# Designing a minibinder against a Phascolarctobacterium aldo/keto reductase

The surface this binder covers consists of a strand near the target's N-terminus, the loop that follows it and one face of a neighbouring helix. The target is an aldo/keto reductase from an unclassified Phascolarctobacterium, and the sequence used may be just one domain of it. The binder is a 69-residue miniprotein.

Target sequence: MEKYQFGFGCMRLPLLNADDVTSFDFAKTEQLFDAYLNFGFTYFDTAYTYHGYQCEKAVRKALVERHPRSAFELATKMPLRDFKDTADLETIFNEQRTNCGVDYFDYYLLHNMGTNVYEKCRKYGAFDFIAAKI

Starting binder: MLIVQIYDSKNVPITEFFVEEKELKKFKRFFEVLIKILGDDDDVDILFINEDGEIVAVMTTEEFKNYDF

Backbone model:
């Protein structure tokens, strides 16, 4: 089976309180992540903005701190709506590494590509930044 | 590629996965492990969403268990 035929979408993680997107049920999340890995899957998809900007930190706690780095592949996304100049690209990327507790991402994707976002990407060199970091 | 979203009996989203259509049989086997973890939420609605964001199928736990891929 090819590694990239499945993904755990971390945009939807179990919550203790459905009205609070940051109220992670870590016990259940850890069980789901462990079962996913034990079944032979490895790919996890998160983003800077998910769960009120807390998803990357939840992934750190539930996945990265609990499994060898070689056991999983982690994708996150450049938050195109959150940066204002070229200096923000490096700053936000480093914050995301800290949030997730990793030295590298296996994939670094463009988040919410649209016409307005495309123009912003060209203005700030986002495409060249991603190419340099992959 | 399908987005597979799982909702509990109160229509609260629990989790989601990205699954290639040719791998849905393998996902069904994984679902048997997954449902045990959900515990009291084991009677779920499973939404299948295509790349255009359209819902192409909705199944209950029982319907999905009986569906042949």
């Amino acid at each position: 089976m090819e590694k990239y035929q499945f993904g755990f979408g971390c945009m939807r993680l179990p919550l203790l309180n459905a009205d609070d997107v940051t109220s992670f049920d870590f016990a259940k999340t850890e069980q789901l992540f462990d079962a996913y890995l034990n079944f032979g899957f490895t790919y996890f998809d998160t983003a800077y903005t998910y769960h009120g900007y807390q998803c990357e930190k939840a992934v750190r706690k539930a996945l990265v701190e609990r499994h060898p780095r070689s056991a999983f592949e982690l994708a996150t996304k450049m938050p195109l709506r959150d940066f204002k100049d070229t200096a923000d690209l490096e700053t936000i990327f480093n914050e995301q590494r800290t949030n997730c507790g990793v030295d590298y991402f296996d994939y670094y994707l463009l988040h919410n590509m649209g016409t307005n976002v495309y123009e912003k990407c060209r203005k700030y060199g986002a495409f060249d930044f991603i190419a340099a970091k992959i | 590629m399908l987005i597979v979203q799982i909702y509990d009996s109160k229509n609260v989203p629990i989790t989601e996965f990205f699954v290639e259509e040719k791998e849905l049989k393998k996902f069904k086997r994984f679902f048997e492990v997954l449902i045990k973890i959900l515990g009291d939420d084991d009677d779920v609605d499973i939404l299948f969403i295509n790349e255009d964001g359209e819902i192409v199928a909705v199944m209950t736990t029982e319907e999905f268990k009986n569906y042949d891929f």

In the starting model, the binder's second strand pairs with the target through backbone hydrogen bonds, from binder E16, F18 and E20 to target G9, G7 and Q5 respectively. The binder's first helix lies over target F6, L32, Y36, F39 and F41, while binder Q5, P13 and E16 gather around target R12.

All structures and binding changes here are computational predictions, with no measurement to confirm them. Each step mutates the template, meaning the best design so far. Mutations are carried forward only when the variant ranks higher than that template.

## The ends of the second strand

Step 1 makes I14V, and computed binding stays about the same. Binder I14 only grazes target R12, L13 and P14, as does the slightly smaller valine. Nearby, binder F17 gains contact with target F6 and binder E23 loses it. The starting design remains the template.

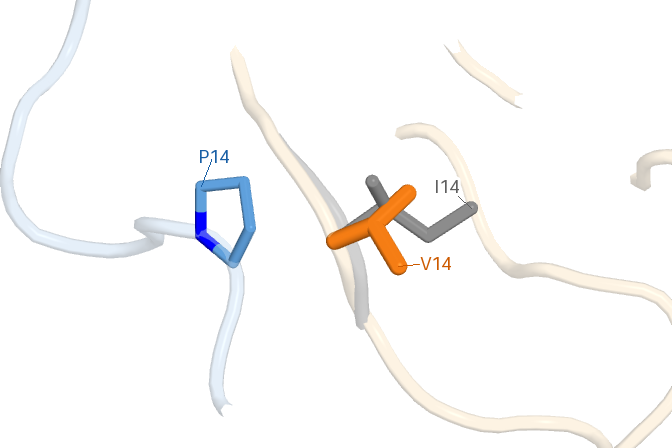
I14V beside target P14, with the old side chain in gray, the new one in orange and target residues in blue. The close-ups each come from a single predicted structure, whose polar contacts are dashed; only those that persist from model to model count as bonds in the text.

Step 2, E20A+E23M, is predicted to strengthen binding. Binder A20, in the loop after the strand, keeps the backbone hydrogen bond and packing with target Q5. Binder M23, in the first helix, lies against target Q5 and F6 as the glutamate did. Binder F17 now also reaches target F6, and binder K22 meets target Q5. Methionine plausibly suits an aromatic neighbour better than a charged carboxylate does, but the two mutations are not tested apart. Both enter the template.

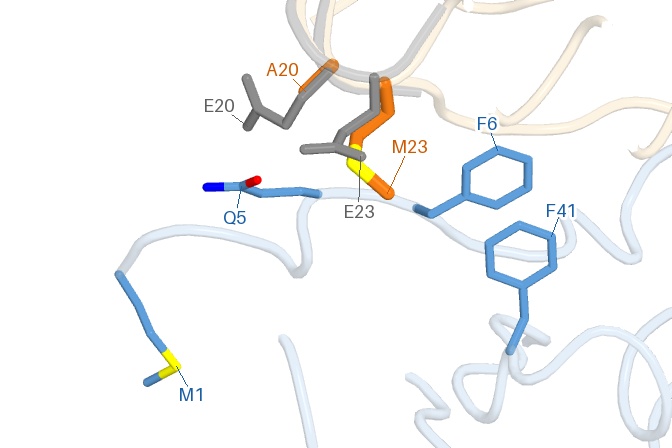
E20A+E23M with target M1, Q5, F6 and F41.

Step 3 tries I14V on the new template, with no appreciable change in rank. Either side chain merely skims the target loop from R12 to P14, so the missing methyl group probably has little to do there.

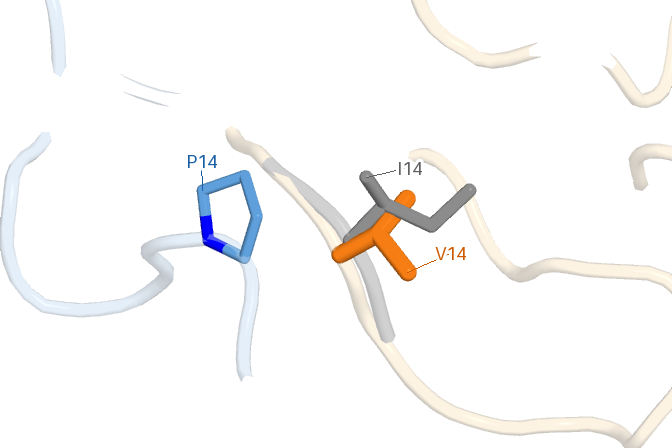
I14V next to target P14.

## The strand and helix together

In step 4, E16Q+F30I sends computed binding sharply down. Binder Q16 keeps the backbone hydrogen bond to target G9, but loses the packing on G9 and the salt bridge to target R12. In the helix, binder F30 lay against target A35, Y36, F39 and F41. Isoleucine retains F39 and F41 and picks up F6, while leaving A35 and Y36.

Other contacts shift too: binder F17 loses target Y36, binder M23 loses target F6, and binder K26 forms a salt bridge with target E2. Either the lost charge or the lost aromatic ring could be responsible, and this step cannot separate them.

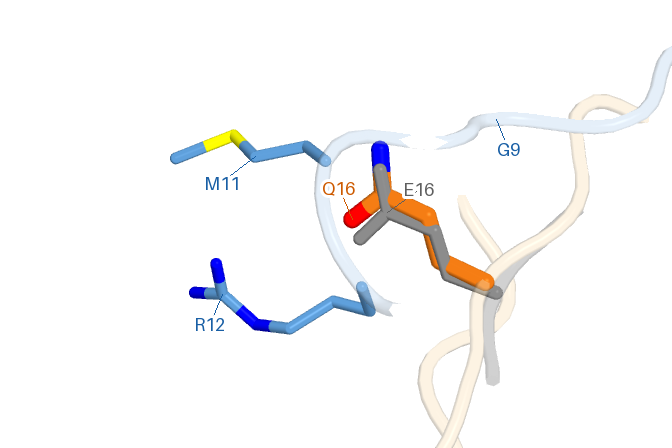
E16Q with target G9, M11 and R12.

## The rim of the interface

The variant from step 5, M1R, ranks level with the template. The binder's N-terminal methionine rests on target Y4 and Q5, whereas arginine only brushes Y4. That packing seems to contribute little.

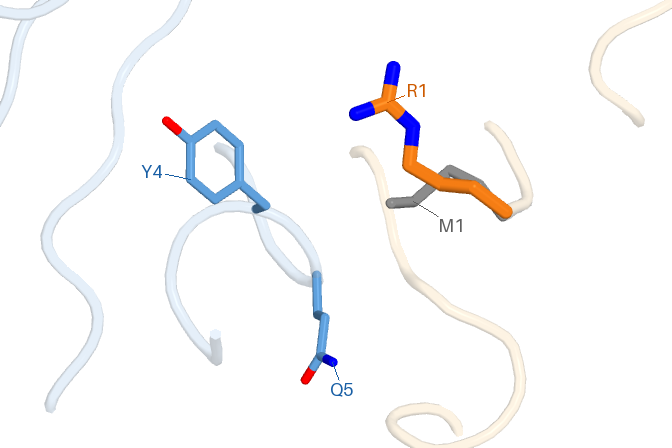
M1R near target Y4 and Q5.

R29E, in step 6, is expected to leave affinity much as it is. Binder position 29 sits in the helix and scarcely reaches target F39 with either side chain, which probably explains why a full charge reversal is tolerated.

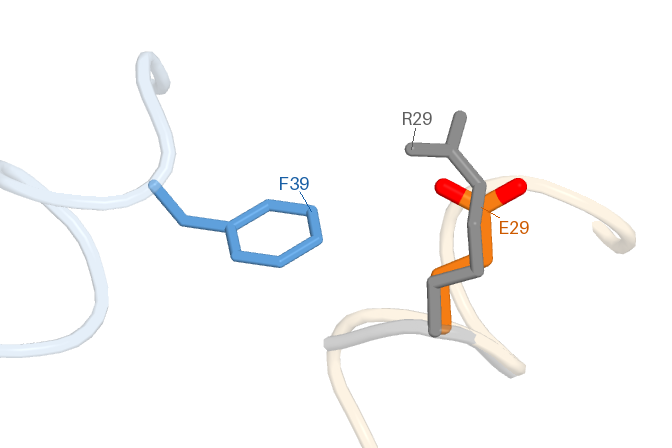
R29E alongside target F39.

## Around target R12

Step 7 introduces Q5E in the binder and is expected to enhance affinity. In the template, this glutamine on the first strand makes only glancing contact with target R12. Glutamate packs against the arginine and forms a salt bridge with it. The two side chains are nearly the same shape, so the added negative charge is the likely source of the gain. Q5E joins E20A and E23M in the template.

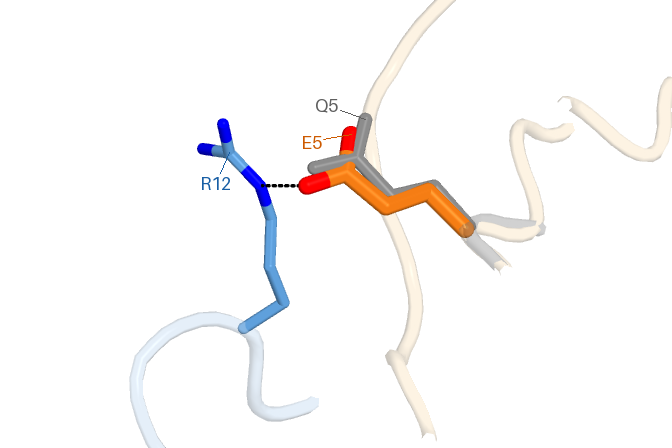
Binder mutation Q5E with target R12.

Step 8 shortens a side chain with E16D, which is predicted to weaken binding greatly. Binder D16 keeps the backbone hydrogen bond to target G9 and the packing on target G9 and R12. It even makes a salt bridge to R12, which E16 lacks in the current template. The contacts do not account for the drop. One possibility is that aspartate, a poorer strand former than glutamate, sits less comfortably in the paired strand.

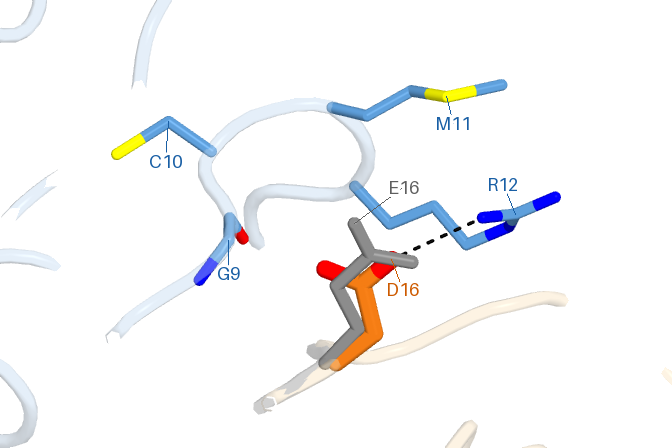
E16D with target G9, C10, M11 and R12.

With M1F+P13D in step 9, the design ranks far lower. Binder F1 adds target Y4 to the methionine's contact with target Q5. Binder D13 leaves target R12, where the proline lay, and forms a salt bridge with target K28 while coming close to the like charge of target D25. Binder V12 loses target A18, and binder I14 moves against target R12. Charge repulsion and a rearranged loop may outweigh the new contacts, though an effect of M1F cannot be excluded.

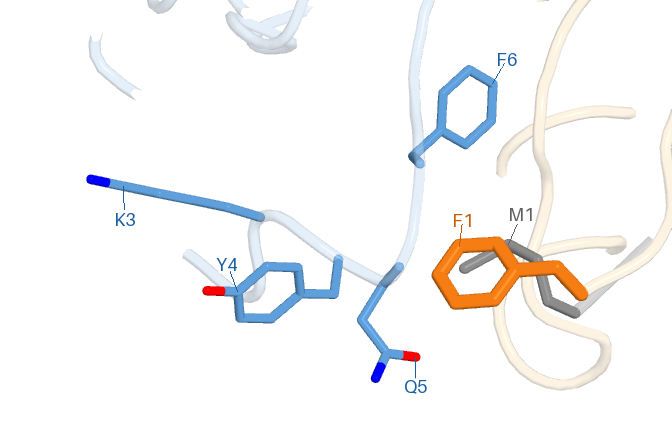
M1F with target K3, Y4, Q5 and F6.

Step 10 combines P13S+E16Q, and predicted binding holds steady. Binder S13 stays against target R12. Binder Q16 keeps the hydrogen bond to target G9 and packs on both G9 and R12.

Set beside step 8, this suggests that side-chain length matters more than charge at binder position 16, at least with E5 present to pair with the arginine. It also casts suspicion on F30I in step 4, although that template did not yet have E5.

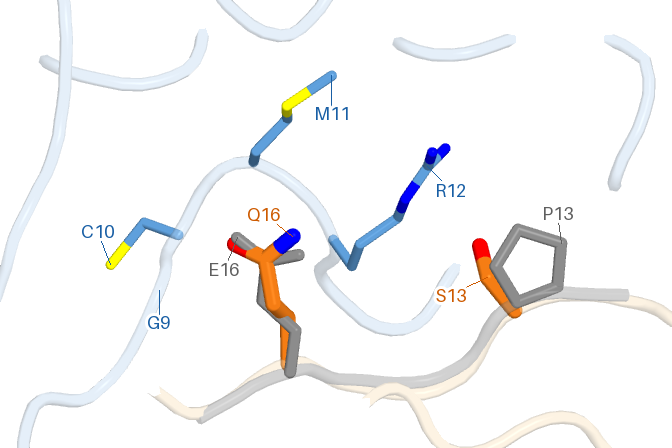
P13S+E16Q with target G9, C10, M11 and R12.

Step 11 returns to I14V, now alongside E5, and the rank is again essentially unchanged. Valine, like isoleucine, stays at the fringe of target R12, L13 and P14. Both are branched residues that suit a strand.

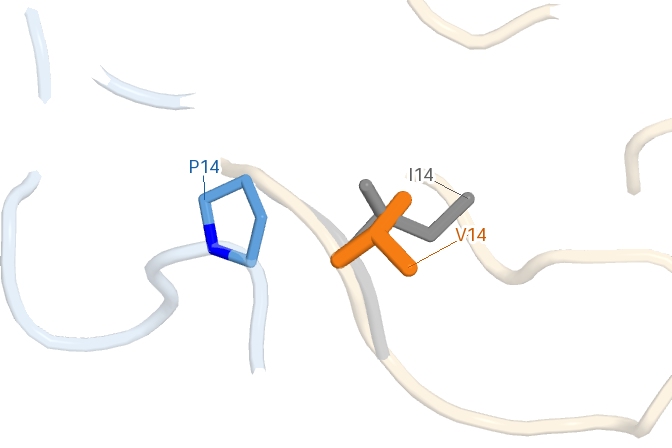
I14V close to target P14.

## The binder's first helix

In step 12, F30Y+V33F is expected to reduce affinity substantially. Binder Y30 touches the same target residues as the phenylalanine: A35, Y36, F39 and F41. Binder F33 lies on target A35, whereas valine lay on target F39. A hydroxyl may be costly in this largely nonpolar patch, or the extra ring may crowd the two helices. Neither mutation is tested alone.

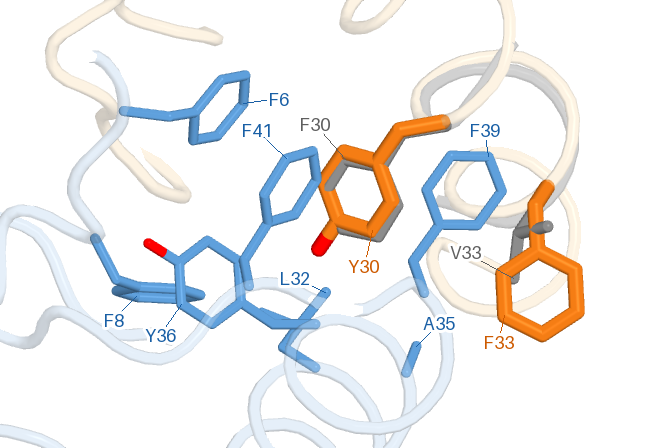
F30Y+V33F with target F6, F8, L32, A35, Y36, F39 and F41.

K22S, in step 13, makes no real difference to computed binding. The lysine near the start of the binder helix leans on target Q5, and serine barely reaches it. This contact, which appeared in step 2, therefore looks dispensable.

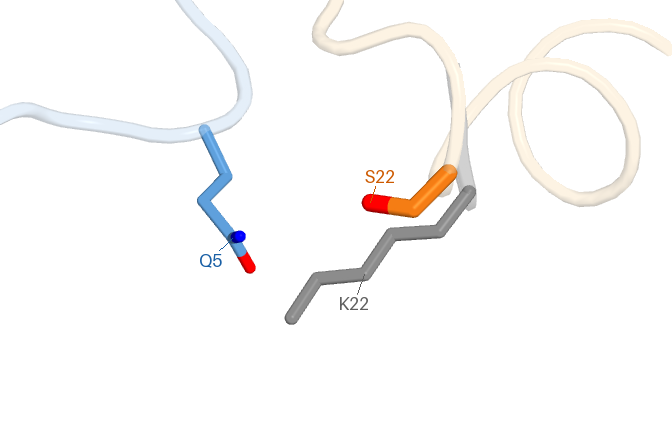
K22S beside target Q5.

## The paired strand and its surroundings

Step 14 makes F18P, and the variant ranks far below the template. Binder F18 forms a backbone hydrogen bond with target G7 and lays its ring over target G7, G9 and D45. With proline there is no reliable model of the complex, so its contacts cannot be described. Proline lacks a backbone NH and fits poorly within a strand, so it probably disrupts the pairing as well as removing the ring.

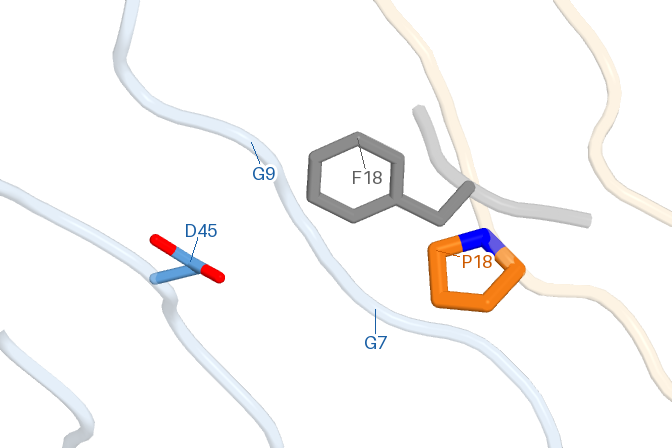
F18P with target G7, G9 and D45.

For I14V+K26E in step 15, predicted affinity is about the same. Binder V14 remains marginal to the target loop. Binder E26 packs on target F39 and F41 as the lysine did, and binder R29 settles against F39. Position 26 may work through the aliphatic stem that lysine and glutamate share, with the terminal charge mattering little.

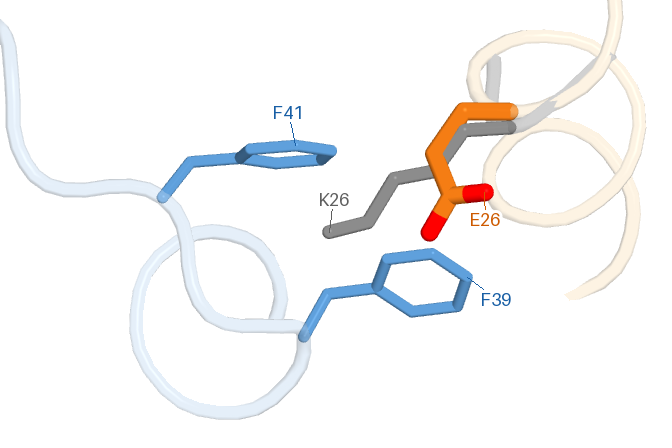
K26E with target F39 and F41.

Computed binding goes down in step 16, with F17M+R29Y. Binder F17 lies against target F6, F8 and Y36, and methionine keeps F8 and Y36 but loses F6. Binder Y29 gains packing on target F39, and binder T15 forms a backbone hydrogen bond with target R12, yet these do not compensate. Losing a ring from the aromatic cluster is a plausible cause, though the tyrosine could also contribute.

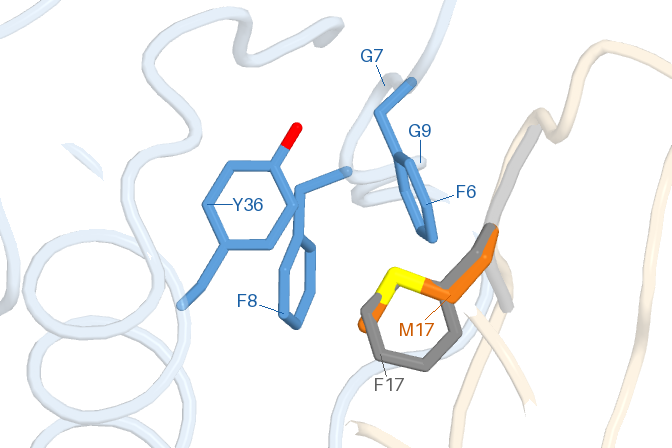
F17M with target F6, G7, F8, G9 and Y36.

## A loop away from the target

Step 17, D43K, leaves the ranking practically unaltered. Neither side chain in this binder loop makes a lasting contact with the target, which fits the indifference to its charge.

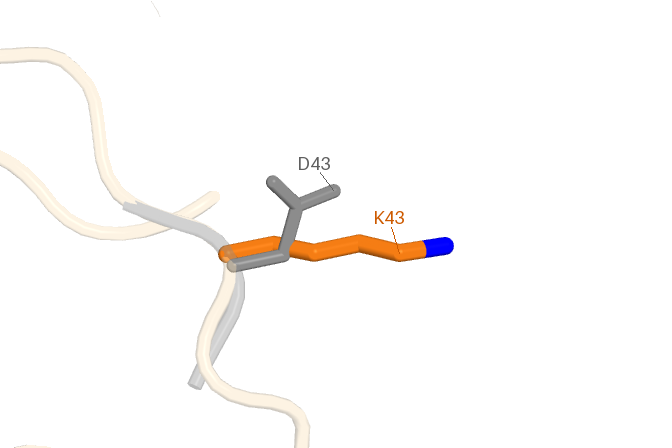
D43K, with no target residue close enough to be drawn.

## Around target F6 and G7

V19W, in step 18, is predicted to weaken binding severely. Binder V19, on the paired strand, rests on target F6. The tryptophan variant adopts a different pose, in which W19 only grazes target Y4. The indole is probably too large for the space that valine fills.

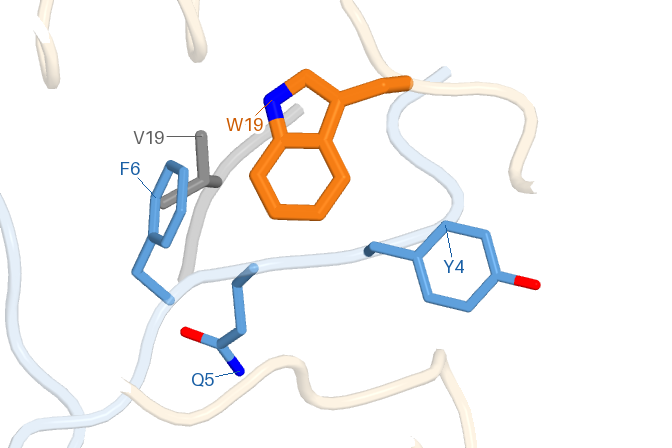
V19W with target Y4, Q5 and F6, the old binder laid onto the new pose.

Step 19 pairs F18Y+F27L and ranks lower. Binder Y18 preserves the hydrogen bond to target G7 and the packing on target G7, G9 and D45. Binder L27 keeps target F6 and adds target F41. Around them, binder F30 and F31 gain target F6 while binder M23 loses it, and binder M1 and K22 lose target Q5. The cost could come from this repacking or from the added hydroxyl, and the contacts do not settle which.

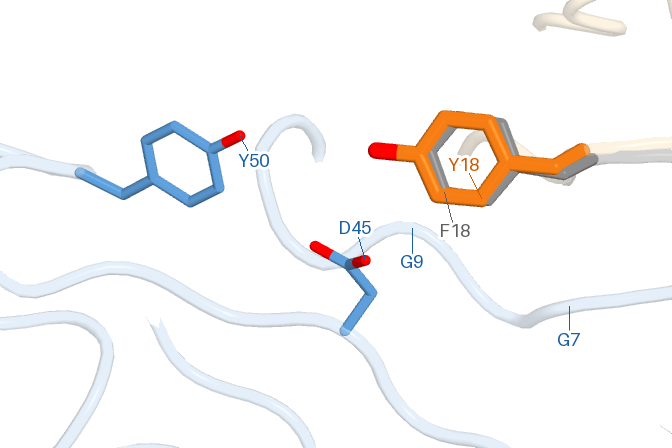
F18Y with target G7, G9, D45 and Y50.

## The best design

The best design is the template from step 7, carrying Q5E+E20A+E23M. It ranks higher than the starting binder, and its interface is modelled with confidence.

Final sequence: MLIVEIYDSKNVPITEFFVAEKMLKKFKRFFEVLIKILGDDDDVDILFINEDGEIVAVMTTEEFKNYDF

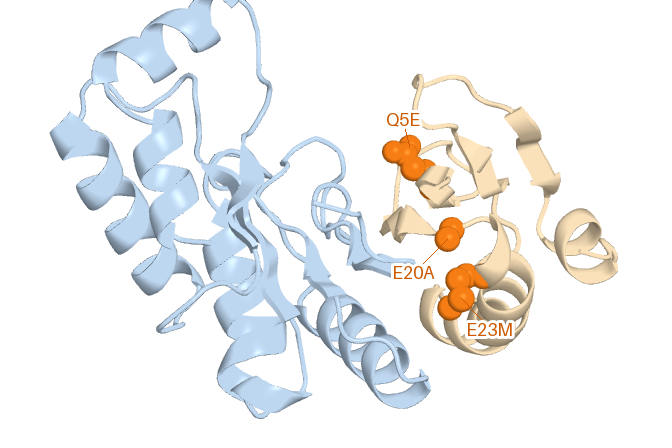
The whole final complex, with the target in pale blue, the binder in pale orange and the side chains that differ from the start as orange spheres.

## What this target wants from a binder

The predictions favor an intact strand pairing, with binder positions 16, 18 and 20 hydrogen bonded to target G9, G7 and Q5. They favor phenylalanine at binder position 18, a compact valine at 19, and glutamate or glutamine at 16. Proline at 18, tryptophan at 19 and aspartate at 16 are best avoided.

Over target F6, F8, Y36, F39 and F41, the models prefer a nonpolar face built from binder F17, M23, F27, F30 and V33, with alanine at 20. Every variant that replaces one of those phenylalanines ranks lower, although each also carries another mutation.

Among charges, the predictions favor glutamate at binder position 5, paired with target R12. A new salt bridge is no guarantee, since the variants with aspartate at 13 or 16 each gain one and still rank far lower. Binder positions 1, 14, 22, 26, 29 and 43 each tolerate at least one substitution, with no predicted gain.